Reading the interface between a minibinder and an anti-sigma factor antagonist

The starting design is a 70-residue, three-helix minibinder modelled against an anti-sigma factor antagonist from Actinomadura. All structures and binding outcomes here come from computation, not experiment.

Target: MTSADRPAPPTGLSRERRPGATVVALRGELDMATAPALREALRIALRDPGALVVIDLADVTFCDASGLALLVGTRRRTEREGAAVVLAAPRPHLARLLEISGLDRYFSVHRTVEAAGLAGPGGGSAAA

Starting binder: PRSFVERFELFLRRNPGGSPEDLLAFFSSNTRAFLSSPDPSRSEEEEFKAALRIMLPRAIEFDEFLDERR

Co-folded model of the target and the binder:
Amino acid sequence: MTSADRPAPPTGLSRERRPGATVVALRGELDMATAPALREALRIALRDPGALVVIDLADVTFCDASGLALLVGTRRRTEREGAAVVLAAPRPHLARLLEISGLDRYFSVHRTVEAAGLAGPGGGSAAA
Amino acid sequence: PRSFVERFELFLRRNPGGSPEDLLAFFSSNTRAFLSSPDPSRSEEEEFKAALRIMLPRAIEFDEFLDERR
């Protein structure tokens, strides 16, 4: 085992409140095996989410249809509570999956968490 | 000679009302293979897109079912 072959962090999430947004960083693989635990963790992390939730995808290393469904379900639940959900920093493979699925038109997708925090609620309203 | 979409549709016909887990596992394996390809052809991408179009609504329904059972 070498230092150049560092394992990806285990699947999980962390939450950070920032001015104007709640940021939830997802890590690892988003699939059928991990989605149940992540769904529960997201439910807890997004209680009283304020006006904007940013889902940070920078450390997501794999995603399939179950992972995409988790993101869609999270947006639906959070928007029922009055908060917008945006995505930030997907790695190239996930960005491609969002494009192929058409979900890049459903979600507001941003290159960085900072850019996502400035976008405001609602997909397709991003200025830049 | 069967395309990915044809194999996937055949799988669905052979597993009517089948386990959501089996369907998602089949698709997850194909997703991993597709995303690992450095330069897929336009045909391969369209086949994957067609399969994803079938599977994503089912995955969303399954996610909502699990959430509502909480």
């Amino acid at each position: 085992m070498t230092s150049a072959d560092r394992p990806a962090p285990p699947t999980g999430l962390s939450r950070e409140r920032r001015p104007g947004a709640t940021v939830v960083a997802l890590r690892g693989e988003l699939d059928m095996a991990t989605a149940p635990a992540l769904r529960e963790a997201l439910r807890i992390a997004l209680r009283d989410p304020g006006a904007l939730v940013v889902i940070d995808l920078a450390d997501v290393t794999f995603c399939d249809a179950s992972g995409l469904a988790l993101l869609v379900g999270t947006r639906r639940r959070t928007e029922r509570e009055g908060a917008a959900v945006v995505l930030a920093a997907p790695r190239p493979h996930l960005a491609r999956l969002l494009e192929i699925s058409g979900l890049d038109r459903y979600f507001s997708v941003h290159r960085t968490v900072e850019a996502a925090g400035l976008a405001g609620p609602g997909g397709g309203s991003a200025a830049a | 000679p069967r395309s990915f979409v044809e194999r996937f549709e055949l799988f669905l016909r052979r597993n009517p009302g089948g386990s959501p887990e089996d369907l998602l596992a089949f698709f997850s394996s194909n997703t991993r293979a597709f995303l690992s390809s450095p330069d897929p052809s336009r045909s391969e991408e369209e086949e994957f897109k067609a399969a994803l179009r079938i599977m994503l609504p089912r995955a969303i329904e399954f996610d909502e079912f699990l959430d509502e059972r909480r």

The binder's helix 2 lies along target loops bearing M32, F62 and D64. Helix 3 crosses a helical, largely nonpolar target surface that includes A65, L68, A69, I100 and L103, then reaches target arginines R39, R76 and R77. Helix 1 makes no steady contact.

Each mutant is built from and compared with the incumbent, the best design so far. Replacements always refer to the binder, and are kept only if the mutant improves on the incumbent.

Q: Would A59V/L66Q bind the target better or worse than the incumbent?

A: Worse, by prediction. Both sites are in helix 3. V59 meets target A65 as alanine did, but Q66 only grazes target R39, which leucine lay against. Crowding by valine or the loss of leucine's nonpolar contact could be responsible.

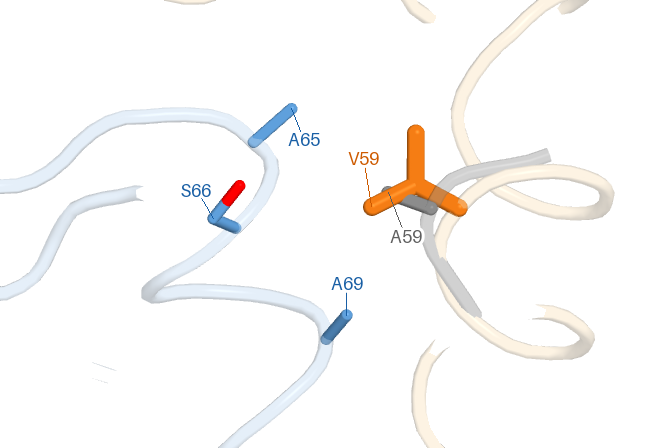
A59V beside target A65, S66 and A69, with the old side chain gray, the new one orange and target residues blue. Throughout, dashed lines are the polar contacts of just the one model drawn; some don't hold up in repeat predictions, and the text doesn't count them.

Q: Should F11W/D63F be avoided?

A: Not necessarily; it is predicted to be neutral. Position 11, in helix 1, stays off the interface. In helix 3, D63 gives up salt bridges to target R39 and R77, while F63 rests against target A35, R39, S66 and A69. This broader contact, and a new bridge from binder D67 to target R39, may compensate. The incumbent stays.

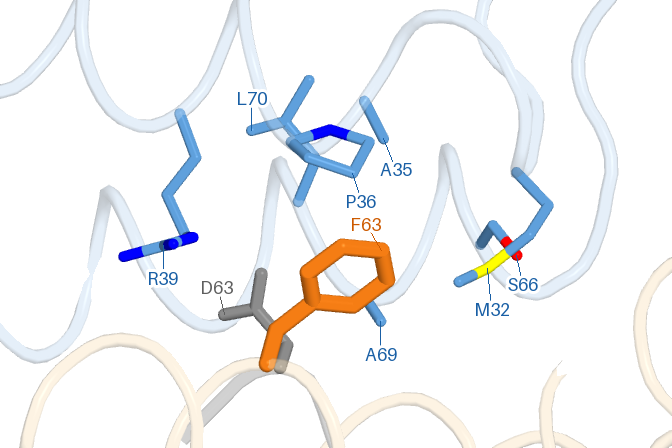
D63F with target M32, A35, R39, S66 and A69.

Q: Does L35I/E64P affect how the binder binds the target?

A: It seems to: predicted binding weakens, and the mutant cannot be placed reliably. L35, in helix 2, lay against target F62, and E64 formed a salt bridge with target R76. Proline removes that charge and tends to disrupt helices, though isoleucine's different branching may also matter.

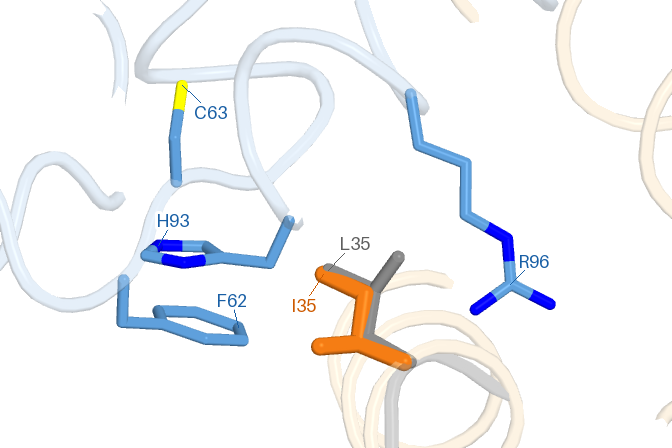
L35I near target F62, H93 and R96.

Q: Does D63K/L66N bind more tightly or more loosely than the incumbent?

A: Far more loosely, the model predicts, and its position on the target is uncertain. Lysine puts a positive charge where aspartate paired with target R39 and R77, which plausibly causes repulsion. Asparagine also removes the leucine that leaned on target R39.

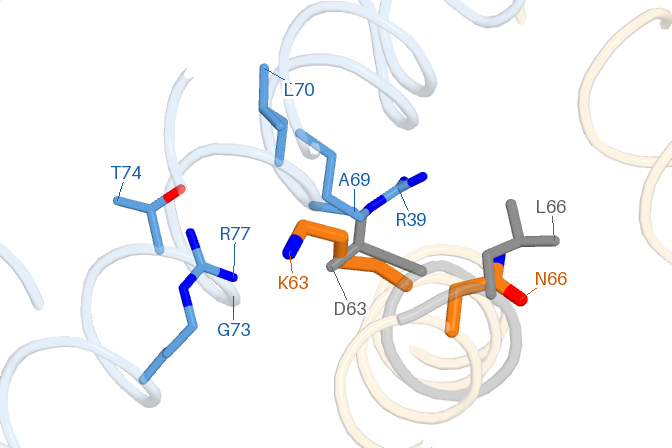
D63K/L66N with target R39, A69 and R77.

Q: Is R32F/D67E a weaker or stronger partner for the target?

A: Weaker, by prediction. In helix 2, F32 keeps arginine's contact with target F62 but cannot form its salt bridge to target E29. In helix 3, E67 still touches target R77 but loses that bridge and the contact with target R39. Conserving charge need not conserve an ion pair.

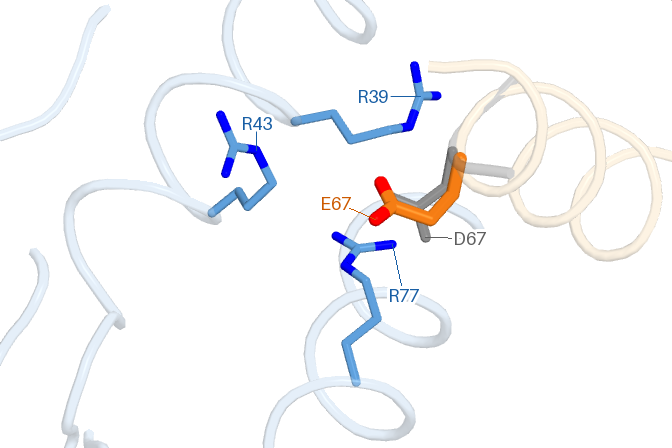
D67E near target R39, R43 and R77.

Q: Would L24V/D63S bind better or worse than the incumbent?

A: The prediction is worse. V24, in helix 2, still meets target M32. S63 loses both salt bridges and only brushes target R39 and A69. Binder D67 gains a bridge to target R39, but serine, lacking aspartate's charge and phenylalanine's surface, may leave too much to make up.

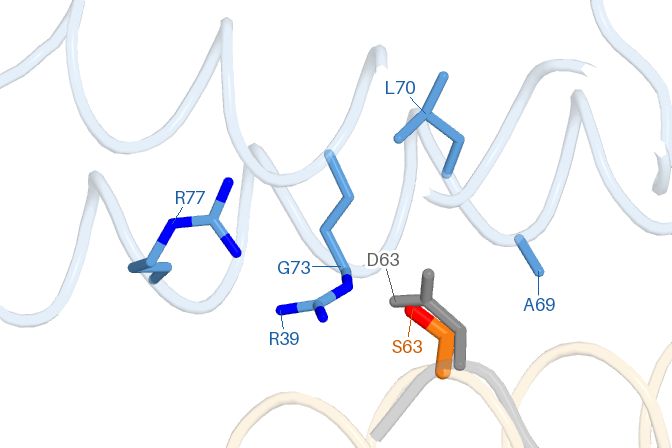
D63S with target R39, A69 and R77.

Q: Should F48I/L56W be avoided?

A: Yes, predicted binding drops sharply, and no dependable bound arrangement emerges. In helix 3, F48 covered target L97 and I100, while L56 sat against target L68 and L103. Isoleucine may underfill the first site, and tryptophan may overfill the second.

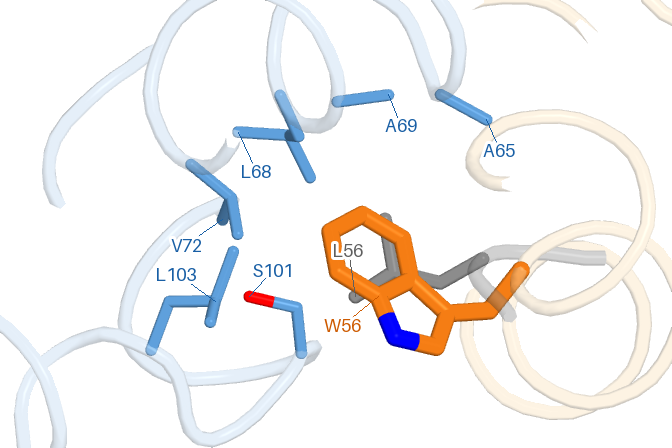
L56W among target A65, L68, V72 and L103.

Q: Does A59V/R70E change binding?

A: Apparently: predicted binding weakens, with the placement in doubt. A59 faced target A65, and the terminal R70 barely reached target E40. Both mutants carrying V59 fall behind, hinting at limited room, although glutamate near target E40 could also be unfavorable.

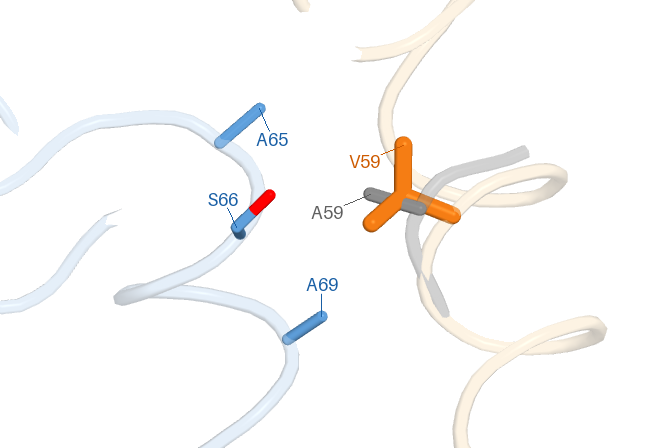
A59V beside target A65, S66 and A69.

Q: Does F34V/I60Y hold the target more tightly or more loosely?

A: Much more loosely, by prediction, with no trustworthy model of the complex. F34, in helix 2, lay over target R96 and I100, and I60, in helix 3, met target A69 and V72. Valine offers less surface and tyrosine needs more room, so either could spoil the fit.

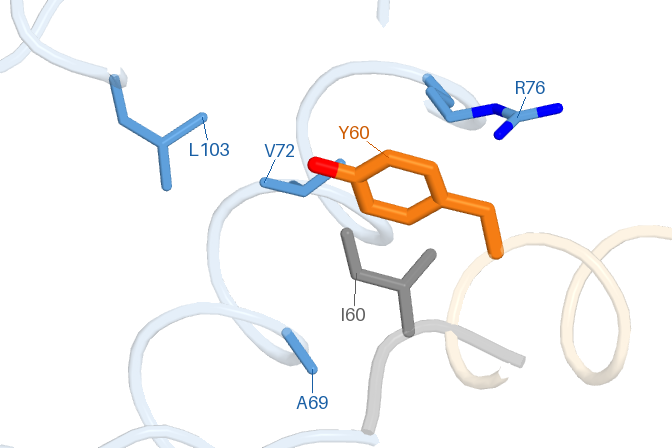
I60Y near target A69, V72 and R76.

Q: Is T31Y/L56M a weaker or stronger partner?

A: Far weaker, the computation suggests, and its docking is unresolved. T31, in helix 2, nestled against target F62 and D64, where tyrosine may be too bulky. Methionine keeps position 56 nonpolar but may not reproduce leucine's fit against target L68 and L103.

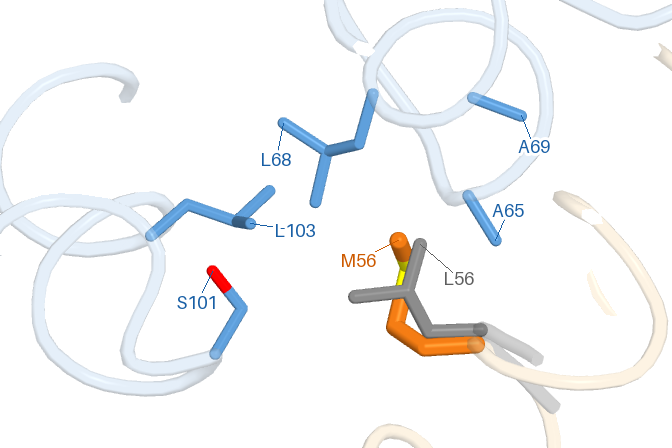
L56M with target A65, L68 and L103.

Q: Would T31V/E45F bind better or worse than the incumbent?

A: Worse, as modelled, and without a reliable placement. Valine resembles threonine in shape but lacks its hydroxyl, which may suit the neighborhood of target D64. Phenylalanine replaces a helix 3 glutamate that touched target I100. Their effects cannot be separated here.

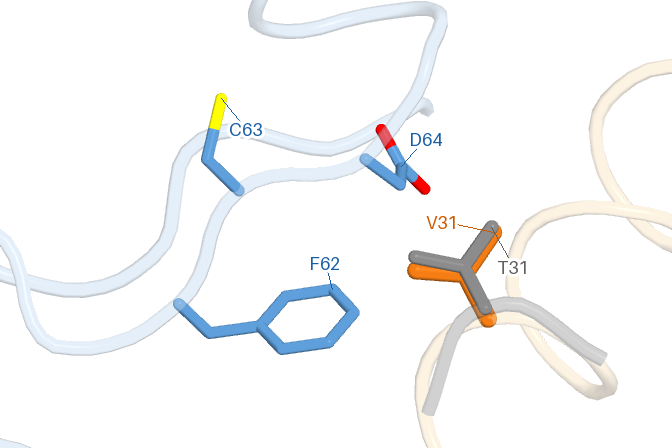
T31V beside target F62, C63 and D64.

Q: Should E21Q/F27Y be avoided?

A: Not necessarily; predicted binding is about the same. Both helix 2 contacts persist, Q21 with target M32 and Y27 with target A65. Neither the lost charge nor the added hydroxyl appears to matter much, and the incumbent stays.

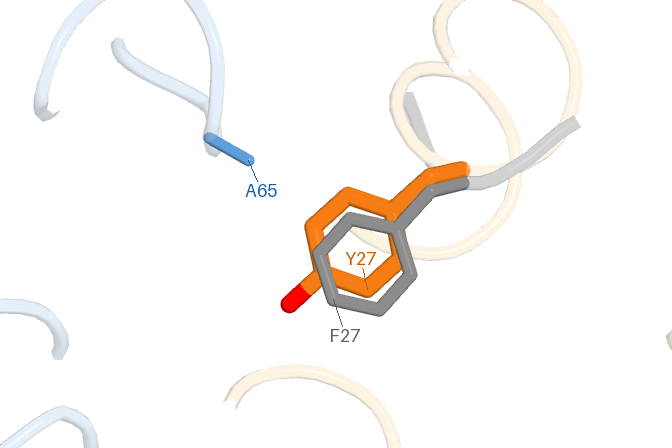
F27Y next to target A65.

Q: Does L56W/L66Y affect binding?

A: It seems to: predicted binding weakens greatly, and the binding geometry is unclear. Large aromatics replace the leucines that met target L68 and L103, and target R39. A second steep fall with W56 suggests crowding there, though Y66 may contribute.

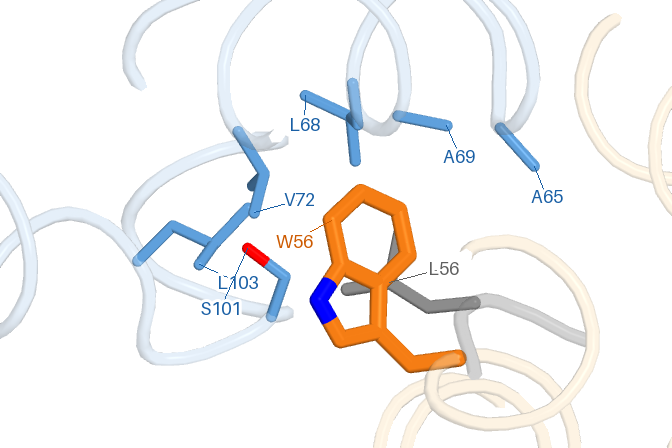
L56W among target A65, L68, V72 and L103.

Q: Does F4K/A25R bind more tightly or more loosely than the incumbent?

A: More tightly, by prediction. Position 4, in helix 1, has no steady target contact before or after. In helix 2, R25 reaches target M32, which alanine did not steadily touch. Arginine's long carbon chain may suit methionine, but K4 could also help indirectly. This mutant becomes the incumbent.

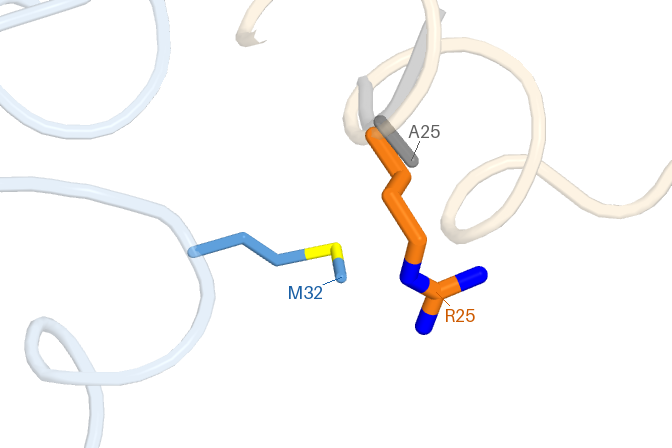
A25R beside target M32.

Q: Is E45Q/L56H a weaker or stronger partner?

A: Much weaker, it is predicted, with no secure placement. In this incumbent, E45 touches target I100 and forms a salt bridge with target R96, which glutamine cannot do. Histidine brings a polar ring to the site by target L68 and L103, probably a poor match.

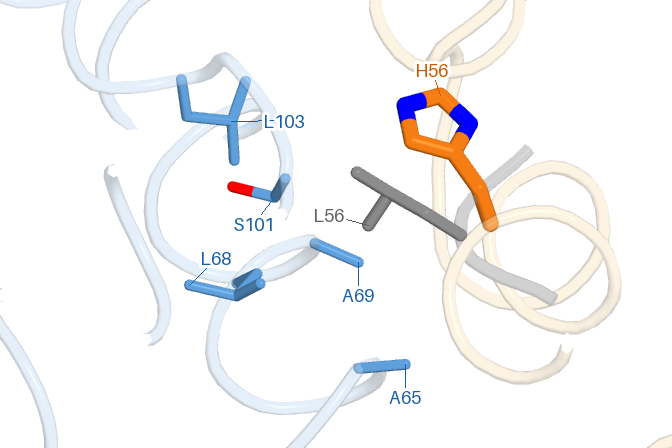
L56H, laid onto the earlier design's pose, near target A65, L68 and L103.

Q: Would N30L/R69Q bind better or worse than the incumbent?

A: Better, by prediction. Neither position 30, in helix 2, nor position 69, in helix 3, steadily touches the target before or after, so contacts do not explain the gain. Leucine favors helices more than asparagine does, which might help. Both replacements join F4K/A25R in the new incumbent.

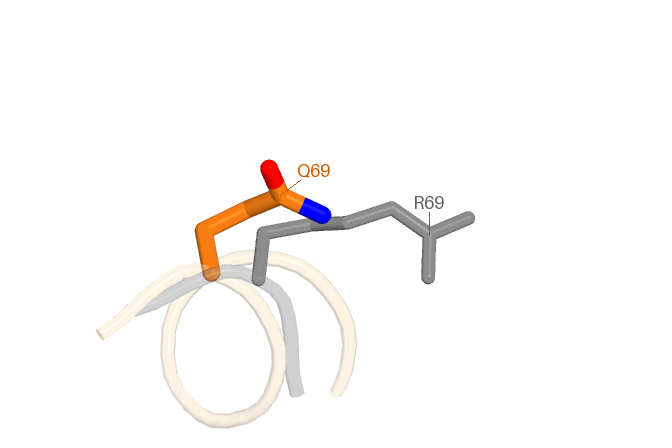
R69Q, with no target residue close enough to be drawn.

Q: Should T31V/D63F be avoided?

A: Yes, predicted binding falls steeply, and the bound position is doubtful. T31 met target F62 and D64, while D63 paired with target R39 and touched target A69. F63 was tolerated alongside W11, so suspicion falls on V31, though the incumbent has since changed.

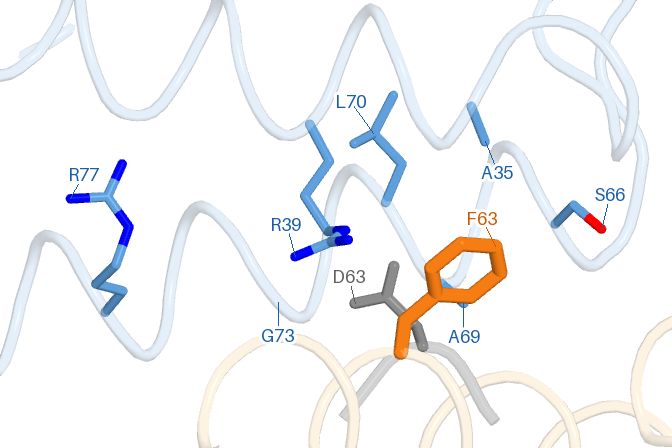
D63F with target A35, R39, A69 and R77.

Q: Does L52R/R70H alter binding?

A: Apparently: predicted binding is far weaker, and the complex cannot be modelled with confidence. L52, in helix 3, lay against target I100 and S101, where a buried charge would probably be costly. Histidine might ease the repulsion between binder R70 and target R43, but any benefit is hidden.

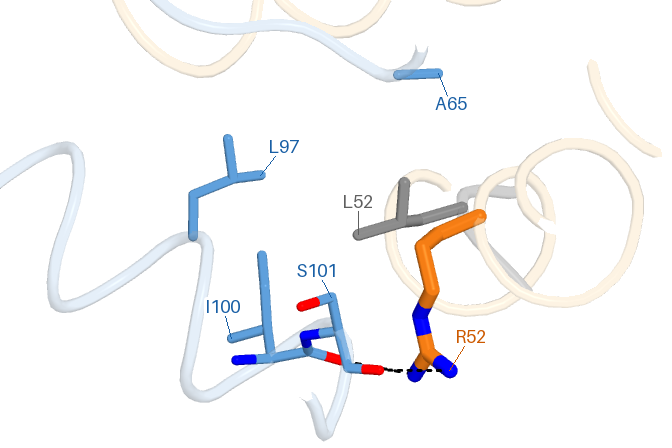
L52R near target A65, L97, I100 and S101.

Q: Does E45F/D63F bind more tightly or more loosely than the incumbent?

A: More loosely, the model says. F45 keeps the contact with target I100. F63 spreads across target M32, A35, P36, R39, S66 and A69, and binder R53 gains a hydrogen bond to the backbone of target I100. These additions may not repay the lost salt bridge to target R39, or F45 may itself be costly.

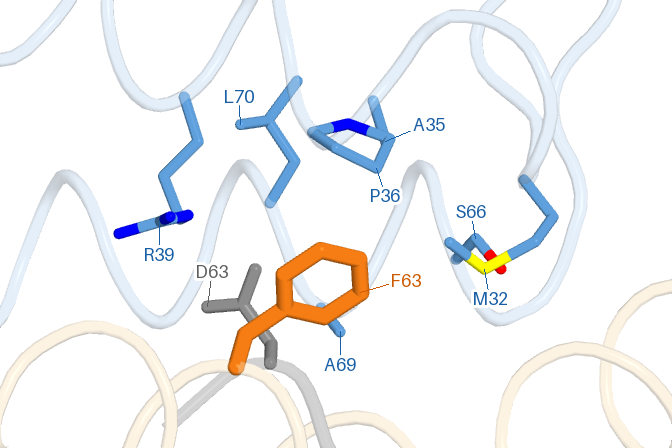
D63F with target M32, A35, P36, R39 and A69.

The best design overall carries F4K/A25R/N30L/R69Q. It is predicted to bind far better than the start, and its interface is modelled with confidence.

Final binder: PRSKVERFELFLRRNPGGSPEDLLRFFSSLTRAFLSSPDPSRSEEEEFKAALRIMLPRAIEFDEFLDEQR

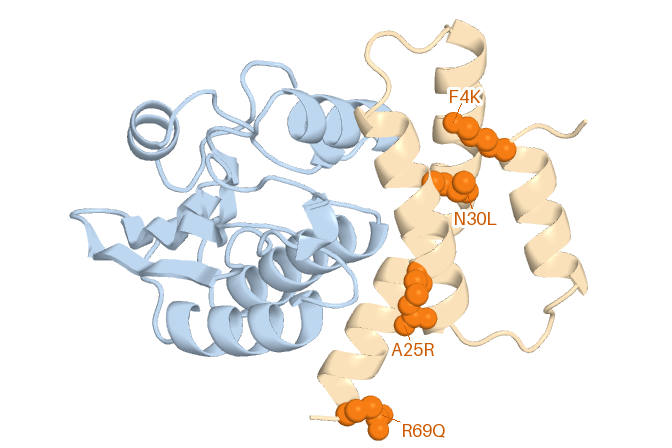
The final complex, with the target pale blue, the binder pale orange and the side chains that differ from the start as orange spheres.

Because replacements came in pairs, preferences at single positions are inferences. The predictions favor keeping the binder's nonpolar center: F34, F48 and L52 around target I100, L56 against target L68 and L103, I60 against target A69 and V72, and L35 against target F62. Compact residues seem to suit the close approaches, with T31 by target F62 and D64, and A59 by target A65. Binder S28 supplies a hydrogen bond to target D64.

Around that center, they favor complementary charges: binder R32 for target E29, and binder D63, E64 and D67 for target R39, R76 and R77 respectively. Binder L66 adds nonpolar contact with target R39, and the long R25 reaches target M32. The improving mutants leave the center intact and change only peripheral or noncontacting positions.

The models argue against replacing binder L56, adding bulk at 31 or 60, placing positive charge at 52 or 63, and putting proline in helix 3. Phenylalanine at 63 touches more of the target, yet no mutant carrying it is predicted to bind better than its incumbent.